Client: The target is a bacterial acyltransferase: MTIFSSNHNYNRPSSLPYDSLDIHKPVVIKDFVWCGANVTILPGVCIEEGVVIGAGSVVTRNIPKYAVIGGNPASVIKYRDQDAFEKLKKENKFN

The starting antibody Fv is: VH: EVQLQESGPSLVKPSQTLSLTCSVTGDSITDRIWSWIRKFPGNKLEYMGYISDSGRTDYHPSLKSRISITRDTSKNQYYLQLNSVTTEDTATYYCARFQLAYWGQGTSVTVSS VL: DIVLTQSPATLSVTPGDSVSLSCRASQSLDDDLHWYQQKSHESPRLLIKYTTESLSGIPSRFSGSGSGTDFTLSINSVETEDFGMYFCQQANTVHWTFGGGTKLEIK

Structure prediction before any mutation:
Amino acid sequence: MTIFSSNHNYNRPSSLPYDSLDIHKPVVIKDFVWCGANVTILPGVCIEEGVVIGAGSVVTRNIPKYAVIGGNPASVIKYRDQDAFEKLKKENKFN
Amino acid sequence: EVQLQESGPSLVKPSQTLSLTCSVTGDSITDRIWSWIRKFPGNKLEYMGYISDSGRTDYHPSLKSRISITRDTSKNQYYLQLNSVTTEDTATYYCARFQLAYWGQGTSVTVSS
Amino acid sequence: DIVLTQSPATLSVTPGDSVSLSCRASQSLDDDLHWYQQKSHESPRLLIKYTTESLSGIPSRFSGSGSGTDFTLSINSVETEDFGMYFCQQANTVHWTFGGGTKLEIK
Repeated sequence: MTIFSSNHNYNRPSSLPYDSLDIHKPVVIKDFVWCGANVTILPGVCIEEGVVIGAGSVVTRNIPKYAVIGGNPASVIKYRDQDAFEKLKKENKFN
Repeated sequence: EVQLQESGPSLVKPSQTLSLTCSVTGDSITDRIWSWIRKFPGNKLEYMGYISDSGRTDYHPSLKSRISITRDTSKNQYYLQLNSVTTEDTATYYCARFQLAYWGQGTSVTVSS
Repeated sequence: DIVLTQSPATLSVTPGDSVSLSCRASQSLDDDLHWYQQKSHESPRLLIKYTTESLSGIPSRFSGSGSGTDFTLSINSVETEDFGMYFCQQANTVHWTFGGGTKLEIK
């Protein structure tokens, strides 16, 4: 898993392709996130609790709770079972 | 146990906004994701969208230009607004907890002049 | 969108009969197929999730089977309380869709 928390100032730079200013945006990954191999997470992304990230995904946007995501750019494919997740969490059945 | 109850008008005129309330007891709306579904005459069910525990929304693309789902966490309520209704929006509207294990009783809404 | 085709549209049976309700999908759902019952003047009730998982309190006479594009809800020895509408629903995509329903009615 590769996480970027900064990027170049490409949008309104004083030089091309970018200037000396770096733009910093923290990445937040909540509890119980499962991440496949070779995942990339871009600056400023928040990944909510219980998200499943498919292998090879590039995460460019905030990801809602329980989402199963994949692709580049990653998108929500489906949702995992909310009630099953919360029951296991309440019963402390962690792996 | 979780209970959901819809409330709102049963008659709405064309071009107006349909506004419905879902009152939730037995669960905090900030702990789960919550949905709206409707059933047309003729038994056709349509999933409309949700509001997440963090307040994010997702809507069926066919409704995206007209639908809004909001909430009031202090009242433990969430809301449906559907703009510019037509007679084709006549349906029974249900609120439900996400993935639809718990449903409200439904409220019948007629769109008519 | 994924189209779910339920058959038959109506199934007339006598209490004690065993029946099977079909749901066919326009594309593979893996096991992301759920079954609902709706009786007159009631809300839908989730019976079976993920093709085979019965919810708590659902009578054991209800069971689900299938995979991919072909799914079946079976009711072993139908009881009078079982008459009503049955819907399948897919959750394999973000925009959930329902089948058109099967009406189970007394013969």

How does it sit?

Consultant: All structures and binding changes here come from computation, not measurement. Binder residues carry HC (heavy chain) or LC (light chain), numbered sequentially along each chain; unlabelled residues are the target's.

HC Y50, HC F98 and LC V94 gather around Y79 on a target strand, while HC Q99 hydrogen-bonds to the backbone of R80 and Q82. Salt bridges join HC R32 to E86, HC D53 to K65, HC R97 to D83, LC D32 to K78 and LC K49 to D81.

Client: What about HC I to L at position 33, D to P at 53 and R to Q at 56?

Consultant: This variant outperforms in silico and becomes the current lead. In CDR-H1, HC L33 adds contact with K65 but drops a backbone bond to Q82. In CDR-H2, HC P53 surrenders the K65 salt bridge, while HC Q56 settles against N62 and P64, which arginine only grazed. No substitution can be credited alone.

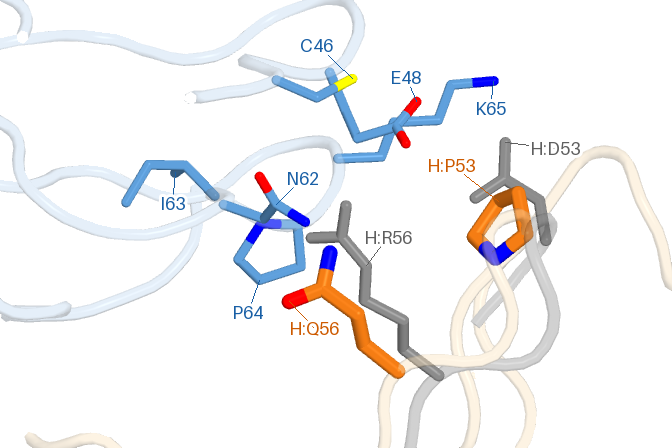
HC R to Q at 56 and D to P at 53 near N62, P64 and K65, with old side chains gray, new ones orange and target residues blue. Here and below, any dashes link polar atoms that lie close in one sampled model; the description keeps to bonds found in a majority of the models.

Client: And HC L to W at position 33 with LC Y to K at 50?

Consultant: The pair is predicted to diminish binding. HC W33 reaches Y79 and Q82, but contacts with K65 disappear. In CDR-L2, LC K50 loses tyrosine's packing against D81 and sits near K78, which may repel it.

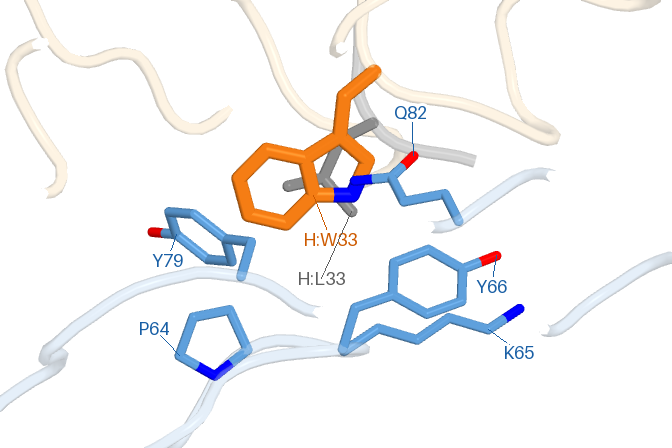
HC L to W at 33 amid P64, Y66 and Y79.

Client: HC R to H at position 32, Y to T at 50 and Q to S at 99?

Consultant: They are predicted to be tolerated, without gain, so the current lead stays. HC H32 trades the lead's salt bridge to D83 for a hydrogen bond to Q82. The shorter HC T50 leaves Y79, and HC S99 loses its position's bonds to the target backbone. The contacts don't explain why this costs so little.

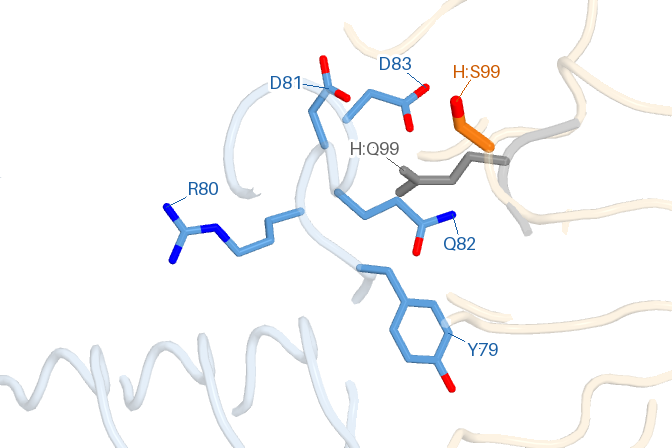
HC Q to S at 99 beside R80, D81 and Q82.

Client: How about HC R to M at position 32, HC F to Y at 98 and LC V to Q at 94?

Consultant: That combination underperforms in silico. HC Y98 and LC Q94 add hydrogen bonds to the target backbone, but HC M32 cannot pair with D83's charge and LC Q94 leaves Y79. Those losses may outweigh the gains.

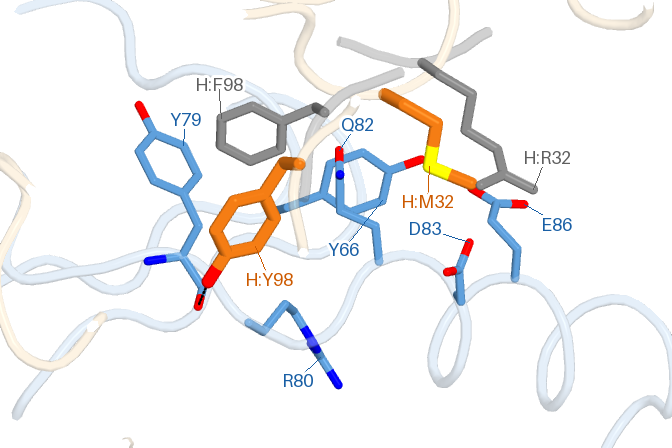
HC R to M at 32 and F to Y at 98 near Y79, Q82 and D83.

Client: HC Y to W at position 50, P to Y at 53 and F to H at 98?

Consultant: The result is less likely to bind, by the model. HC Y53 gains contact with E48 and a bond to the K65 backbone. However, HC W50 lacks tyrosine's hydrogen bond to Y79, and HC H98 stops packing against Q82. The culprit is unclear.

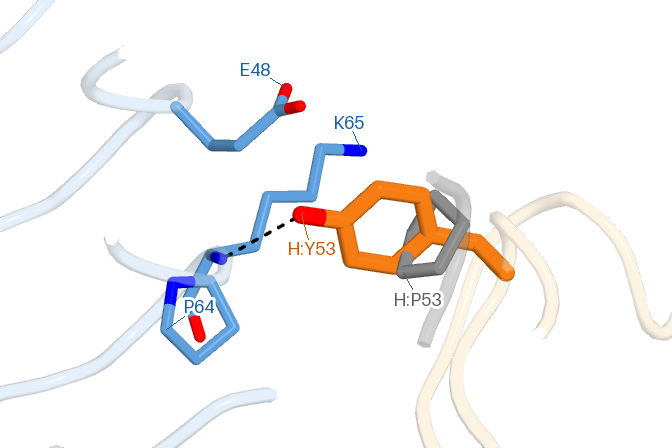
HC P to Y at 53 beside E48, P64 and K65.

Client: What of HC Y to I at position 50 and S to T at 54?

Consultant: These are predicted to be harmless but no better, and are not kept. HC I50 touches Y79 without the hydrogen bond, suggesting the hydroxyl is dispensable. HC T54 preserves serine's bond to E48 and adds packing there.

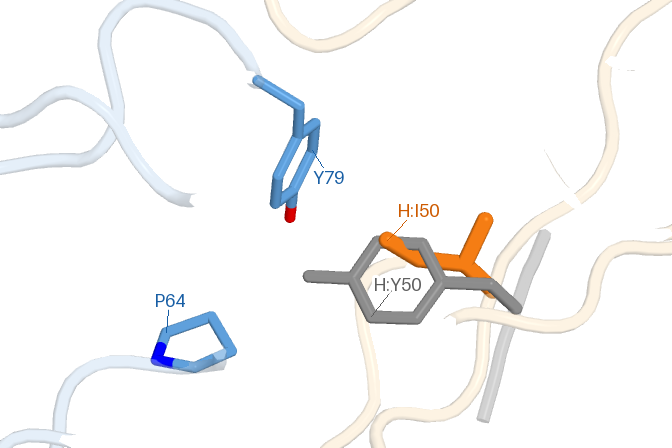
HC Y to I at 50 with P64 and Y79.

Client: And HC S to N at position 54 alone?

Consultant: It is predicted to boost binding and joins the current lead. Asparagine exchanges the E48 hydrogen bond for packing against E48 and P64, while HC L33 gains Y79. The larger side chain may fit these target loops more closely.

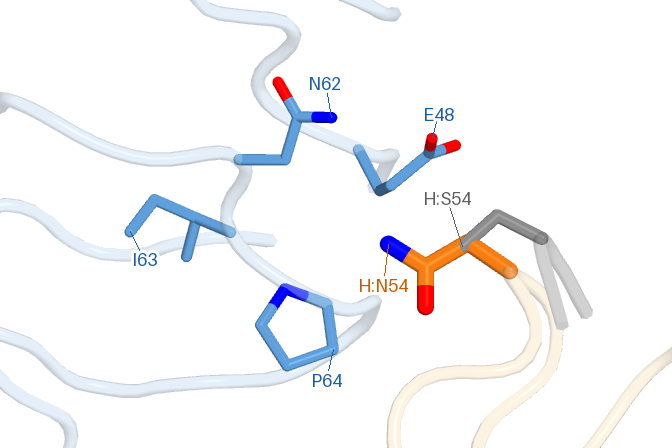
HC S to N at 54 near E48 and P64.

Client: HC L to F at position 33 with R to P at 97?

Consultant: Together they are predicted to be severely damaging. HC F33 shifts from Y66 toward P64 and K65. Proline removes the CDR-H3 salt bridge to D83, and HC R32 loses its own. Leaving that acid unpaired probably hurts, and proline may also distort the loop.

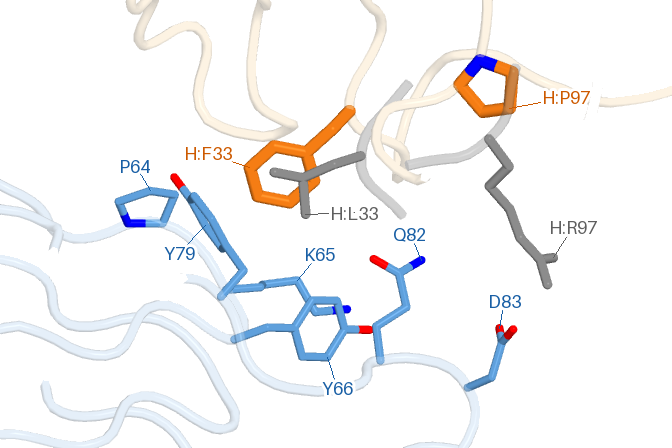
HC L to F at 33 and R to P at 97 with Y66, Y79 and D83.

Client: What does HC Q to P at position 99 do?

Consultant: It is predicted to be harmful. Glutamine bonds to the backbone of R80 and Q82, whereas proline only skims this stretch. Since serine loses those bonds in a tolerated variant, proline's rigidity may be the larger problem.

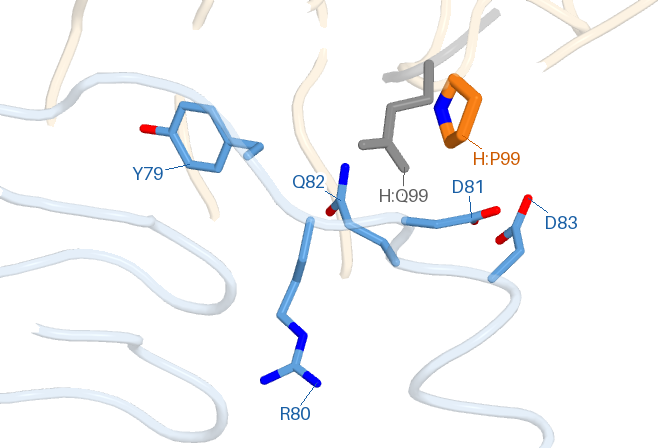
HC Q to P at 99 beside R80, D81 and Q82.

Client: HC L to S at position 33?

Consultant: Serine underperforms in silico. Its backbone bonds to Q82, but leucine's contacts with Y66 and Y79 vanish. A small polar group presumably covers those aromatic rings poorly.

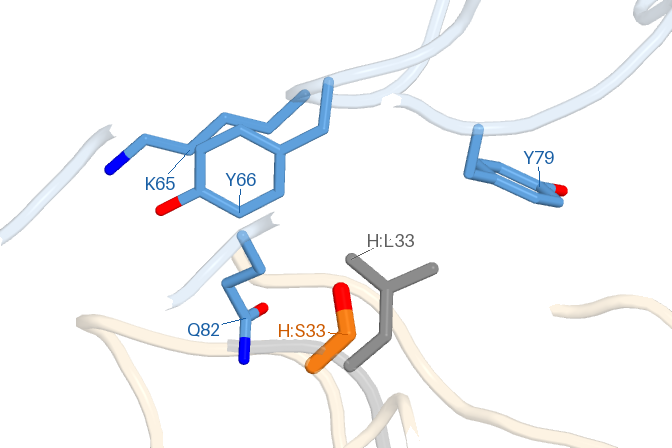
HC L to S at 33 with Y66, Y79 and Q82.

Client: And HC L to M at position 33 with LC V to P at 94?

Consultant: By the model, this variant is less likely to bind. HC M33 retains both target tyrosines, so suspicion falls on CDR-L3. There, LC P94 loses packing against V76 and Y79 and the backbone bond with I77, plausibly because proline has no amide hydrogen.

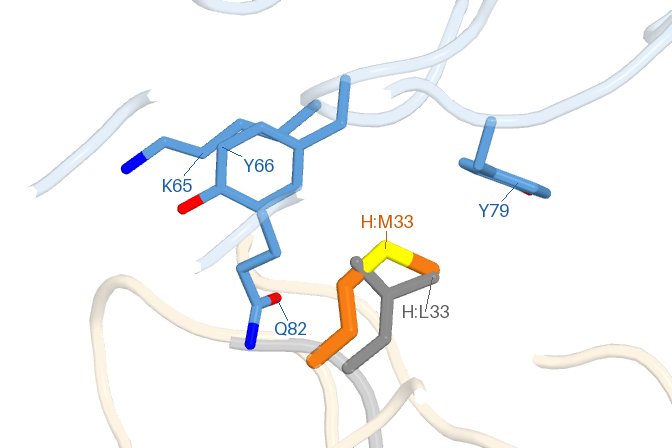
HC L to M at 33 near Y66 and Y79.

Client: HC D to S at position 31 and F to Y at 98?

Consultant: These substitutions are predicted to diminish binding. HC S31 loses the backbone hydrogen bonds that aspartate makes to K65 and Y66, while HC Y98 rests against Y79 and Q82 as phenylalanine does. A loosened CDR-H1 is one possible cause.

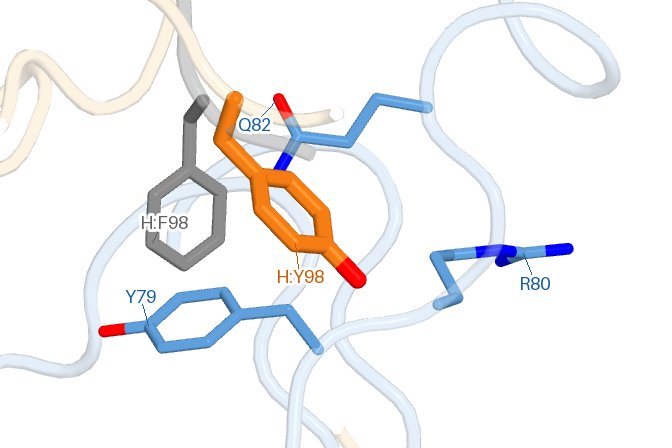
HC F to Y at 98 beside Y79 and Q82.

Client: How do HC R to Y at position 32, HC F to D at 98 and LC Y to F at 50 fare?

Consultant: The set is predicted to be damaging. HC Y32 forfeits the D83 salt bridge, and HC D98 leaves Y79 while bringing negative charge toward an acidic stretch. Either could matter. LC F50 still lies against D81.

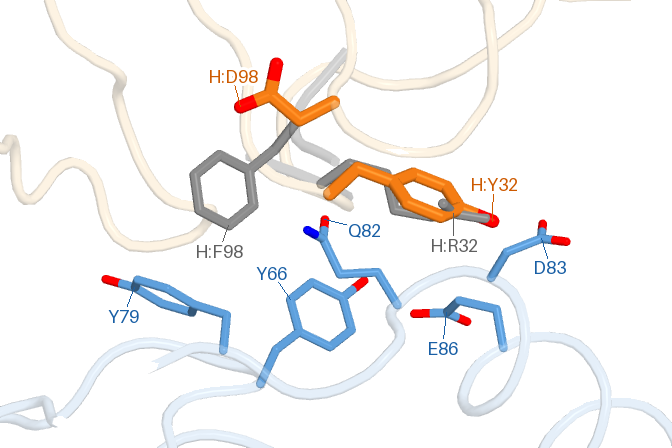
HC R to Y at 32 and F to D at 98 near Y79, Q82 and D83.

Client: LC D to G at position 32?

Consultant: Glycine is predicted to be harmful. The CDR-L1 salt bridge to K78 disappears with nothing replacing it, suggesting that this charge pair contributes.

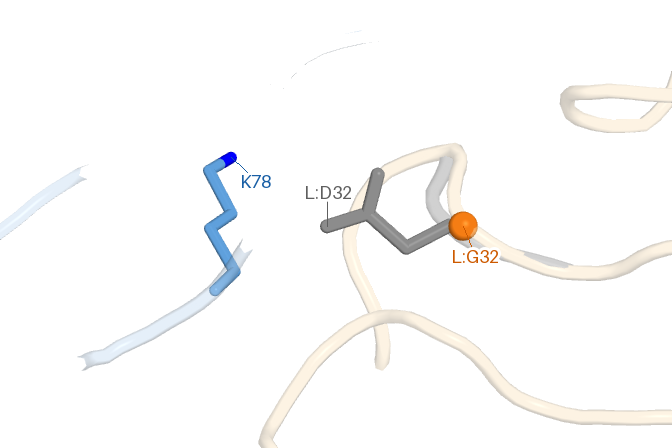
LC D to G at 32 opposite K78.

Client: And HC R to Y at position 97?

Consultant: It underperforms in silico by a wide margin. Tyrosine lies against Q82 and D83 but cannot form arginine's salt bridge. Contact alone apparently cannot replace positive charge beside D83.

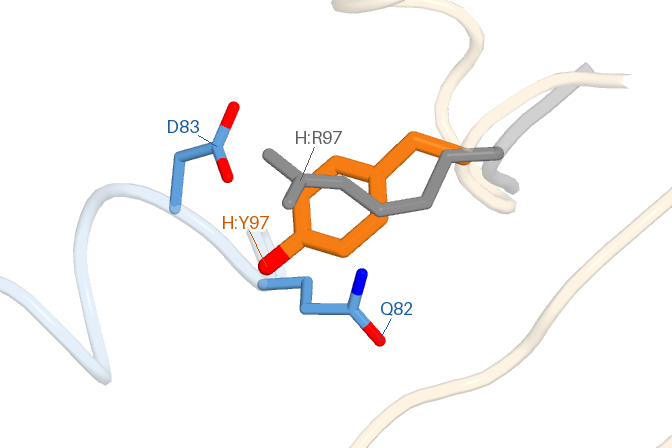
HC R to Y at 97 with Q82 and D83.

Client: HC R to Y at position 32 with LC V to L at 94?

Consultant: That design is less likely to bind, by the model. HC Y32 keeps E86 and gains Q82, but loses Y66 and the D83 salt bridge. LC L94 merely brushes V76 and Y79 and drops the I77 backbone bond; valine's branching may suit this strand better.

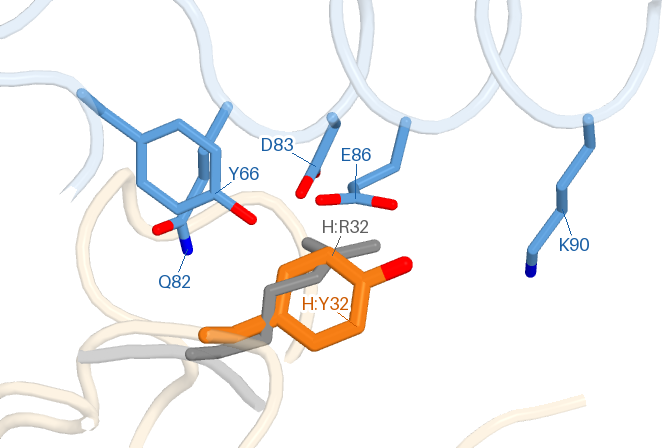
HC R to Y at 32 among Y66, Q82, D83 and E86.

Client: What about HC P to D at position 53 and LC A to S at 91?

Consultant: They are predicted to be helpful, and both enter the current lead. The restored HC D53 keeps K65 contact, adds P64 and bonds to the K65 backbone, perhaps offsetting its proximity to negatively charged E48. LC S91, like alanine, hardly reaches K78. The contacts point to aspartate, though its effect isn't isolated.

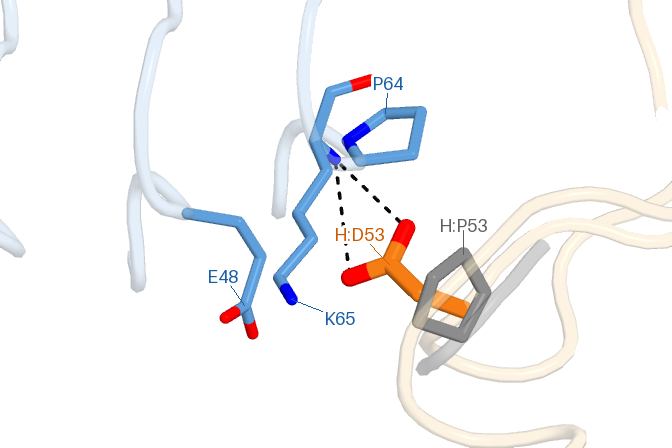
HC P to D at 53 near E48, P64 and K65.

Client: HC S to A at position 52 and F to Q at 98?

Consultant: This pair is predicted to be advantageous and is carried forward. HC A52 stays against P64, a nonpolar surface that may suit its methyl group. HC Q98 gives up Y79 packing and bonds to Q82 through its side chain instead of its backbone. Either substitution could be responsible.

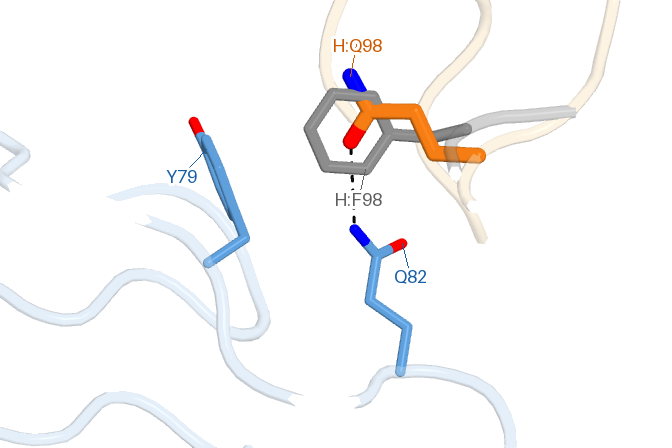
HC F to Q at 98 beside Y79 and Q82.

Client: Which design comes out best overall?

Consultant: The current lead, which far outperforms the start in silico: VH: EVQLQESGPSLVKPSQTLSLTCSVTGDSITDRLWSWIRKFPGNKLEYMGYIADNGQTDYHPSLKSRISITRDTSKNQYYLQLNSVTTEDTATYYCARQQLAYWGQGTSVTVSS VL: DIVLTQSPATLSVTPGDSVSLSCRASQSLDDDLHWYQQKSHESPRLLIKYTTESLSGIPSRFSGSGSGTDFTLSINSVETEDFGMYFCQQSNTVHWTFGGGTKLEIK

It carries HC I to L at position 33, S to A at 52, S to N at 54, R to Q at 56 and F to Q at 98, plus LC A to S at 91. Its interface is predicted with confidence.

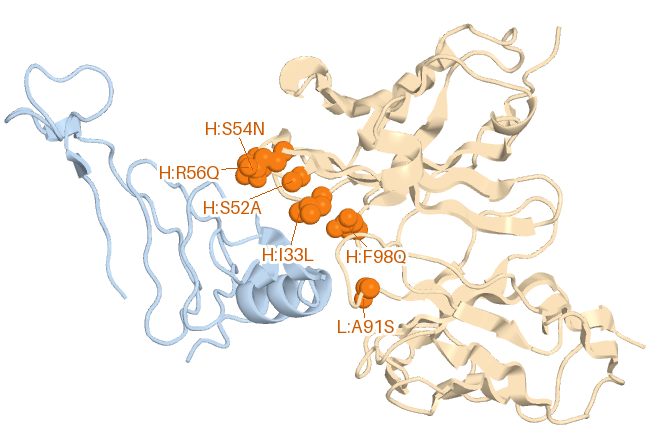
The final complex, with the target pale blue, the binder pale orange and side chains differing from the start as orange spheres.

Client: So what does this target want from a binder?

Consultant: The predictions favor complementary charges, most clearly HC R97 against D83, then LC D32 against K78. HC R32 and LC K49 also pair with D83 and D81, though neither is tested alone.

They favor nonpolar cover for the target's tyrosines: HC L33 against Y66 and Y79, and LC V94 against V76 and Y79, with its backbone bonded to I77. Around N62, P64 and K65, they favor compact or polar CDR-H2 residues, with HC N54 supported individually and HC A52, HC D53 and HC Q56 in combinations. HC Q98 and HC Q99 offer hydrogen bonds to Q82.

They argue against removing the charge at HC 97 or LC 32, shrinking HC 33 to serine, or placing proline at HC 99. On evidence from combined substitutions only, they also discourage bulky aromatics at HC 33 and proline at HC 97 or LC 94.